# A nanobody against a bacterial ArsR family regulator

This site on an ArsR family transcriptional regulator poses a problem of mixed chemistry. Its helices and loops set leucine, valine, methionine and aromatic side chains among arginines and lysines, so a binder must cover nonpolar surface without stranding a charge.

Target sequence: MMSHEGELYRQHVRLSLLRCLVKAADYSLNDSILCDMLRAVRFSVTRDQVRGELYWLAEQGLLRIETYDTITVAVLTERGQDVAIGTASHPGIKRPSAR

Starting nanobody: EVQLVESGGGLVQAGDSLRLSCTASGRTSDINYVAWFRQAPGKEREFVSVIQLFLEITDYADSVRGRFSISADSAKNTVYLQMNSLKPEDTAVYYCAVSSGFVFLGLVSESDFDHWGQGTQVTVSS

Backbone model:
């Protein structure tokens, strides 16, 4: 149980998901692809964990979710784009310029 | 296998700017993170800044936040550290280092990094 380190890790995962979406042509990727991308940069995450973070990010208005059968598609909002590139901040998401 | 060469160091006045470069050669495809560390005379080496190359996610030590900026040019296999508003306290040998693994941003440690450069001296006179 690593409450502080767990929170930092989750904030890092959240920023990374937003940055993956910024790189996508339509600001849109499904949970399976996002999981693969995070694992490629050495995060230790499962698809369920990624989906959970996507729902959390959607609740914050940073992306929206479209569900097709068992596939969860994340689509970045304008506000999500601002947070991803650092022109806006969100307390649950890692910033490049940490205090 | 991987070679890192730092450059851009020198002697400057307080308030000046410098840009350091770290150029990687050899087997660079596995590099995930690049960091700058520095070591002042008589002190332990300390973290300065880090970038995750693919997503370009960055972090900084509190002592340099707002003054230093890390960036990457993947076409040149080069990472830069732009150092503005330099202070005498920034005097140190600056090292770049790379990791092929995961680096926990917010808890960056020297042990996270697999390969190190030889360092470049930055001296800031008052």
């Amino acid at each position: 149980m690593m409450s502080h380190e767990g929170e930092l890790y989750r904030q890092h995962v959240r920023l990374s998901l937003l940055r993956c979406l910024v790189k996508a042509a339509d600001y849109s990727l499904n949970d399976s692809i996002l999981c693969d991308m995070l694992r490629a940069v050495r995060f230790s995450v499962t698809r369920d964990q990624v989906r959970g973070e996507l729902y959390w990010l959607a609740e914050q208005g940073l992306l929206r979710i479209e569900t097709y059968d068992t596939i969860t598609v994340a689509v970045l909002t304008e506000r999500g784009q601002d947070v991803a590139i650092g022109t806006a901040s969100h307390p649950g998401i890692k910033r490049p310029s940490a205090r | 296998e991987v070679q890192l060469v730092e450059s851009g160091g020198g002697l400057v006045q307080a308030g000046d700017s410098l840009r350091l470069s770290c150029t990687a050669s050899g087997r660079t495809s596995d590099i995930n993170y690049v960091a700058w560390f520095r070591q002042a005379p008589g002190k332990e080496r300390e973290f300065v800044s880090v970038i995750q190359l693919f997503l370009e996610i960055t972090d900084y030590a509190d002592s340099v936040r707002g003054r230093f900026s890390i960036s990457a040019d993947s076409a040149k296999n080069t990472v830069y550290l732009q150092m503005n508003s330099l202070k005498p306290e920034d005097t140190a040998v600056y090292y770049c280092a790379v990791s092929s693994g995961f680096v926990f941003l917010g808890l960056v440690s020297e042990s996270d990094f697999d390969h190190w450069g030889q360092g470049t001296q930055v001296t800031v006179s008052s």

Residues are numbered sequentially along each chain, without an antibody scheme. Every structure and outcome here is computed rather than measured.

## 1. F104Y

Against the starting design, F104Y is predicted to give a better binder. In CDR3, Phe104 lies against the target's Glu5, Leu8 and Tyr9; tyrosine keeps Leu8 and Tyr9 but leaves Glu5. Its hydroxyl has no evident partner, so the benefit may be indirect: the binder's Asp30 gains a salt bridge to Arg42, while its Arg65 and Leu105 backbone gain hydrogen bonds to Ser97 and His12, respectively. Tyr104 is carried forward.

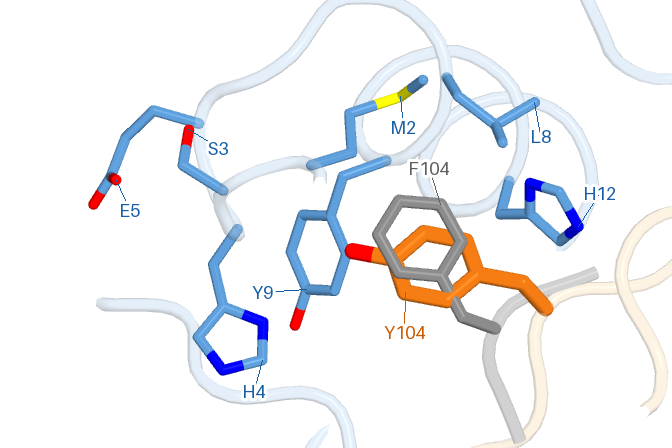
F104Y near the target's Glu5, Leu8, Tyr9 and His12, with the old side chain gray, the new one orange and target residues blue. Throughout, dashed lines are the polar contacts of just the one model drawn; only those that persist from model to model count as bonds in the text.

## 2. I57L

With I57L, predicted binding falls far below that of the best design so far. Both isomers at this CDR2 position touch the target's Leu15 and Arg19, though the binder's Arg65 loses its bond to Ser97. The contacts scarcely explain so large a loss; isoleucine's branching near the backbone may matter.

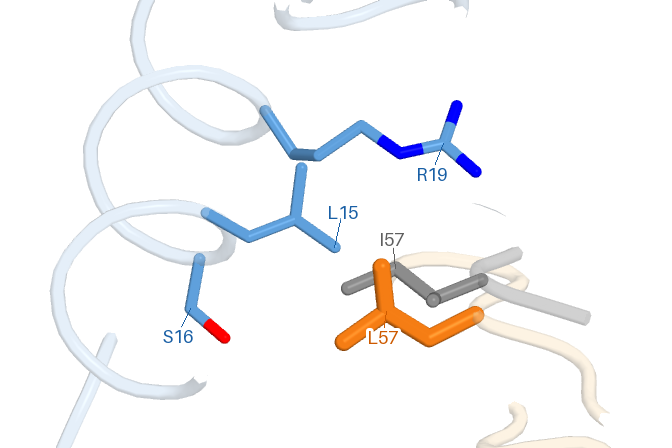
I57L beside the target's Leu15, Ser16 and Arg19.

## 3. D59A

For D59A, modelled binding deteriorates sharply. Asp59 in CDR2 forms a salt bridge with the target's Lys94, whereas the alanine variant finds no reliable binding mode. A methyl group can neither pair with a charge nor accept a hydrogen bond, suggesting that polar recognition matters here.

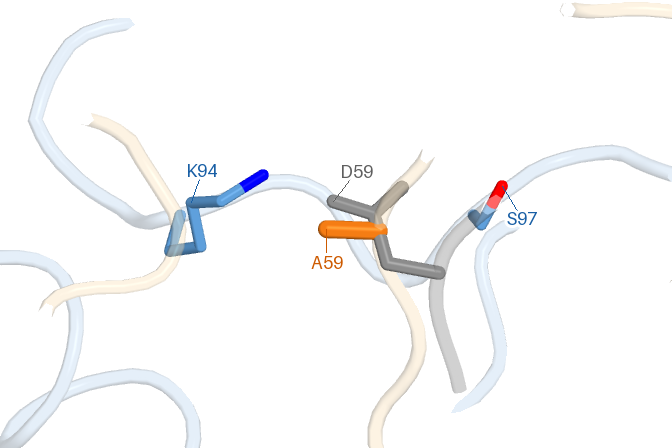
D59A with the target's Lys94 and Ser97.

## 4. F54D and S100E

Together, F54D and S100E are expected to make the nanobody hold far less tightly. Phe54 in CDR2 covers the target's Lys23, Met37 and Val41, and Ser100 in CDR3 bonds through its backbone to Arg42. The variant cannot be placed with confidence. A carboxylate probably suits methionine and valine poorly, but either replacement could be responsible.

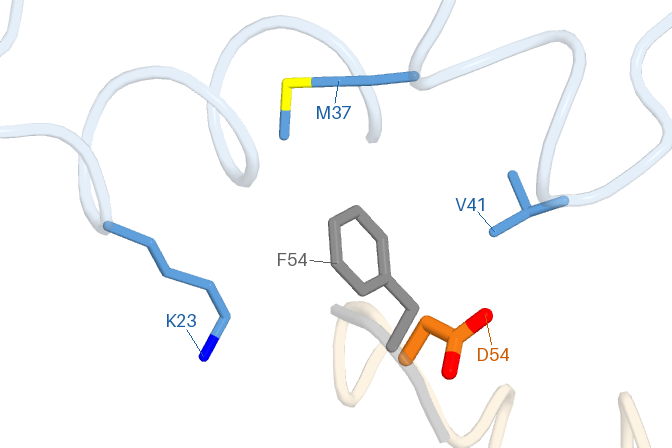
F54D beside the target's Lys23, Met37 and Val41.

## 5. I57F and G101P

The predicted outcome of I57F with G101P is a large loss of binding. Ile57 rests on the target's Leu15 and Arg19, while Gly101 in CDR3 only grazes Arg42. No dependable complex emerges. The ring may crowd the helix, or proline may forbid a loop shape that glycine allows.

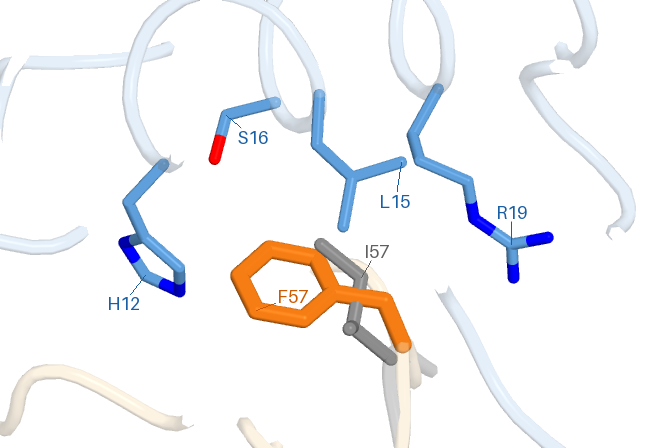
I57F near the target's His12, Leu15, Ser16 and Arg19.

## 6. Y104W

Against the best design so far, Y104W is predicted to give a much poorer binder. Tyrosine fits against the target's Leu8 and Tyr9, but tryptophan leaves the binding mode uncertain. Its fused rings may be too broad for this spot.

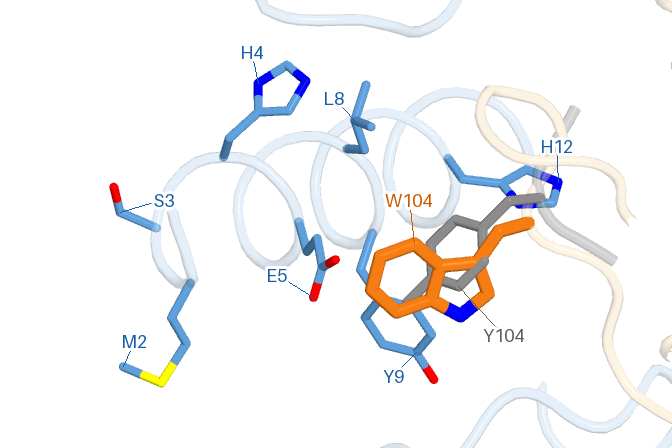
Y104W near the target's Glu5, Leu8, Tyr9 and His12.

## 7. F54T and G106P

With F54T and G106P, computed binding weakens greatly. Threonine keeps the target's Val41 but gives up Lys23 and Met37. In CDR3, proline meets Leu8 where glycine brushed Lys94. Some packing appears elsewhere, but the binder's Asp30 loses its salt bridge and Leu55 no longer leans on Arg19. Reduced coverage at position 54 is a plausible cause, though proline may contribute.

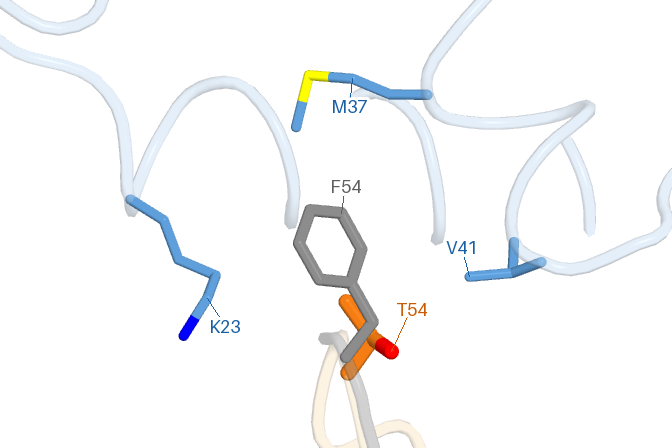
F54T with the target's Lys23, Met37 and Val41.

## 8. F54H

For F54H, predicted binding deteriorates steeply. Histidine replaces the ring covering the target's Lys23, Met37 and Val41, and no convincing arrangement results. This lone replacement suggests that the patch needs a large nonpolar face, which aspartate and threonine also lack.

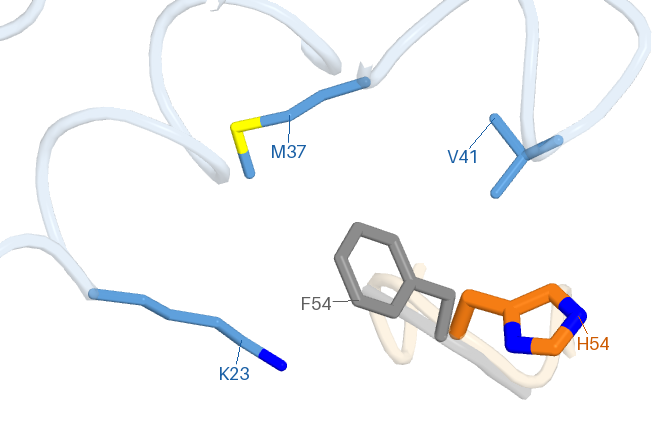
F54H beside the target's Lys23, Met37 and Val41.

## 9. Y104T and L105S

Y104T and L105S are expected to loosen the nanobody's grip considerably. Tyr104 covers the target's Leu8 and Tyr9, and Leu105 both touches His12 and bonds to it through the backbone. The variant has no trustworthy placement. Small polar side chains probably leave this helix face uncovered, although their separate effects are unknown.

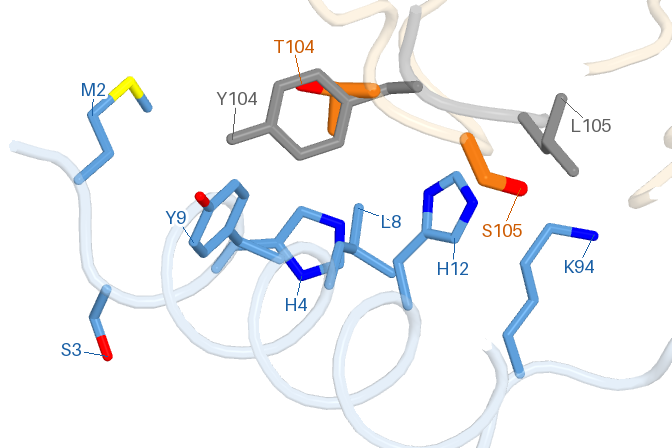
Y104T and L105S near the target's Leu8, Tyr9, His12 and Lys94.

## 10. S100T and L107F

The modelled outcome of S100T with L107F is a loss of binding. Threonine preserves the backbone bond to the target's Arg42, and Phe107 in CDR3 adds Glu5 to leucine's contact with Leu8. Packing also grows elsewhere, but the Asp30 salt bridge disappears, as do bonds from the binder's Thr58 and Arg65 to Ser97. The extra packing apparently cannot repay those polar losses.

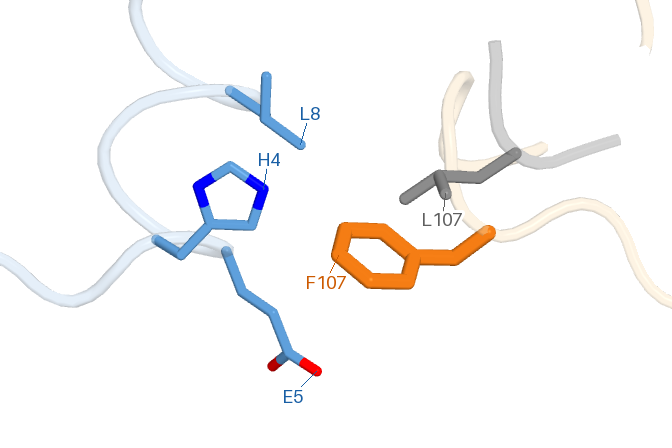
L107F beside the target's His4, Glu5 and Leu8.

## 11. V103I and Y104F

Against the best design so far, V103I with Y104F is predicted to give a far poorer binder. Val103 in CDR3 skims the target's His12, while isoleucine makes no lasting contact. Phe104 still meets Leu8 and Tyr9. These small changes do not explain the size of the loss, though its direction agrees with the earlier preference for tyrosine.

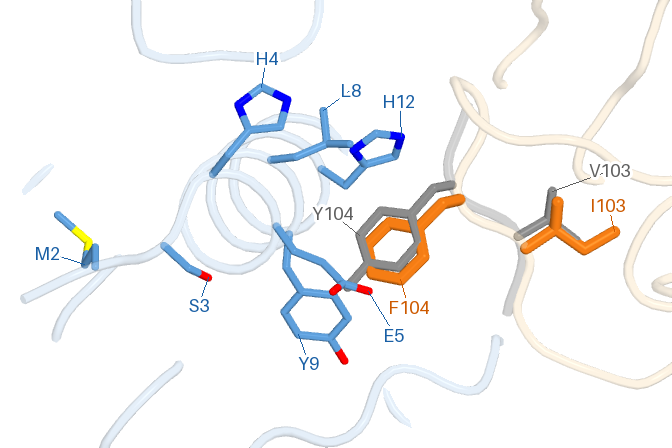
V103I and Y104F near the target's Leu8, Tyr9 and His12.

## 12. I57F and Y104F

With I57F and Y104F, expected binding weakens severely. The original residues cover the target's Leu15 and Arg19, and Leu8 and Tyr9, respectively; the variant yields no credible complex. The starting design accommodates Phe104, which casts suspicion on Phe57 without isolating it.

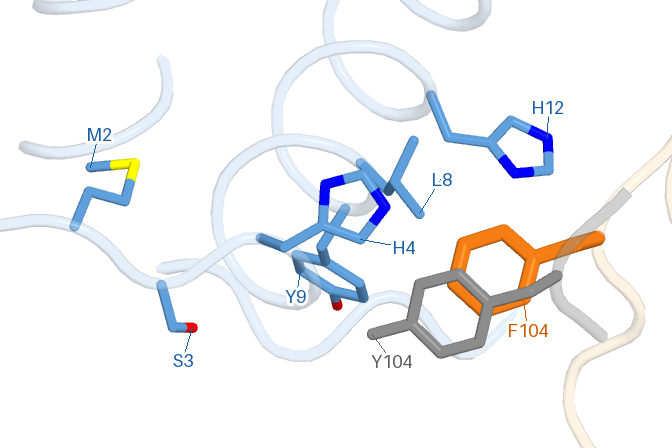
Y104F near the target's Leu8, Tyr9 and His12.

## 13. L55F and D59G

For L55F with D59G, computed binding deteriorates markedly. Leu55 in CDR2 nestles against the target's Ser16, Arg19 and Cys20, its backbone bonding to Arg19, while Asp59 pairs with Lys94. The variant's position is unresolved. Glycine, like alanine, removes the carboxylate, and the added ring may do harm too.

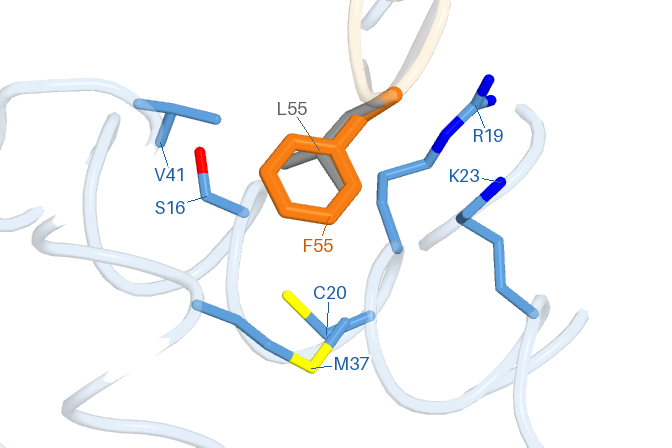
L55F, with the variant laid onto the earlier design's pose, near the target's Ser16, Arg19, Cys20 and Lys23.

## 14. L55F

Alone, L55F is predicted to make the nanobody hold much less tightly. Leucine's fit against the target's Ser16, Arg19 and Cys20 gives way to an uncertain placement, even with Asp59 present. A flat, bulkier ring probably fits this space poorly.

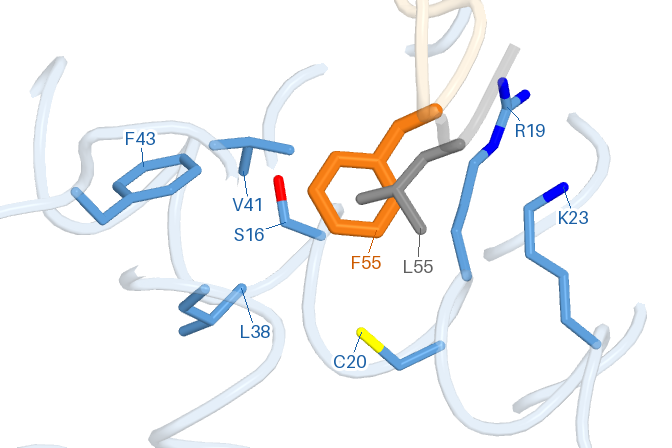
L55F beside the target's Ser16, Arg19, Cys20 and Lys23.

## 15. T58Y and V103I

The predicted outcome of T58Y with V103I is a gain in binding. Thr58 in CDR2 pairs backbone to backbone with the target's Ser97. Tyrosine retains a backbone bond there and also reaches Arg99, lying against it and hydrogen bonding to it. Ile103, like valine, only grazes His12. The binder's Tyr104 gains packing on His12 as Leu105 loses it, and Leu107 leaves Leu8. Engaging Arg99 is a likely source of the gain, though it is not isolated. Both replacements are carried forward.

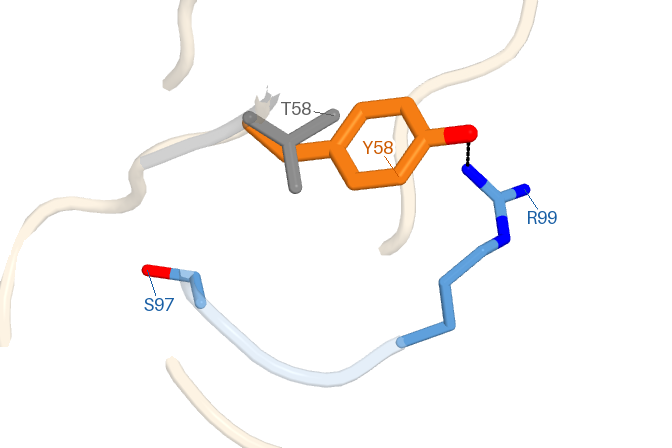
T58Y with the target's Ser97 and Arg99.

## 16. E56D and Y58L

Against the best design so far, now carrying Tyr58 and Ile103, E56D with Y58L is predicted to give a better binder. In CDR2, Asp56 keeps glutamate's backbone bond to the target's Arg19 and adds a salt bridge to Arg99. Leucine gives up tyrosine's hydrogen bond to Arg99 but still packs there, and restores backbone pairing with Ser97. The two seem to share the arginine, one meeting its charge and the other its hydrocarbon stem. Both are kept.

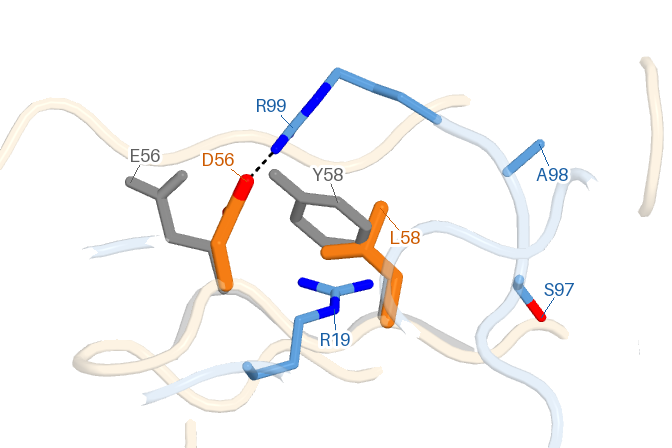
E56D and Y58L near the target's Arg19, Ser97, Ala98 and Arg99.

## What the target wants

The best design overall carries E56D, T58L, V103I and F104Y. It is predicted to bind far better than the start, with a confidently modelled interface.

Final nanobody: EVQLVESGGGLVQAGDSLRLSCTASGRTSDINYVAWFRQAPGKEREFVSVIQLFLDILDYADSVRGRFSISADSAKNTVYLQMNSLKPEDTAVYYCAVSSGFIYLGLVSESDFDHWGQGTQVTVSS

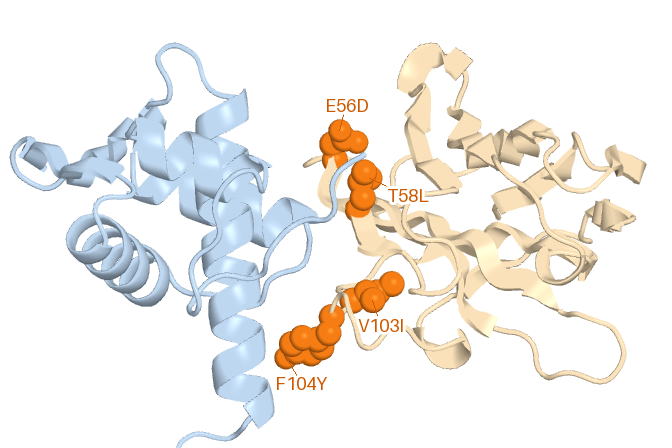
The final complex, with the target pale blue, the binder pale orange and side chains that differ from the start as orange spheres.

On the target's helices, the predictions favor closely fitted nonpolar side chains from the binder: Phe54 over Lys23, Met37 and Val41, Leu55 beside Cys20, and Ile57 against Leu15 and Arg19. CDR3 supplies Tyr104 on Leu8, Tyr9 and His12, supported by Leu105, Leu107 and Phe102, the last of which is never varied.

At the target's basic C-terminal loop, they favor an acid at binder position 56 together with a side chain at 58 that packs on Arg99. They also favor keeping Asp59, which in the final complex bonds to Ser97 instead of pairing with Lys94.

They argue against small or polar residues at 54, larger rings at 55 or 104, reshaping Ile57 and removing the carboxylate at 59. Prolines in CDR3 also fare badly, though they appear only alongside other replacements.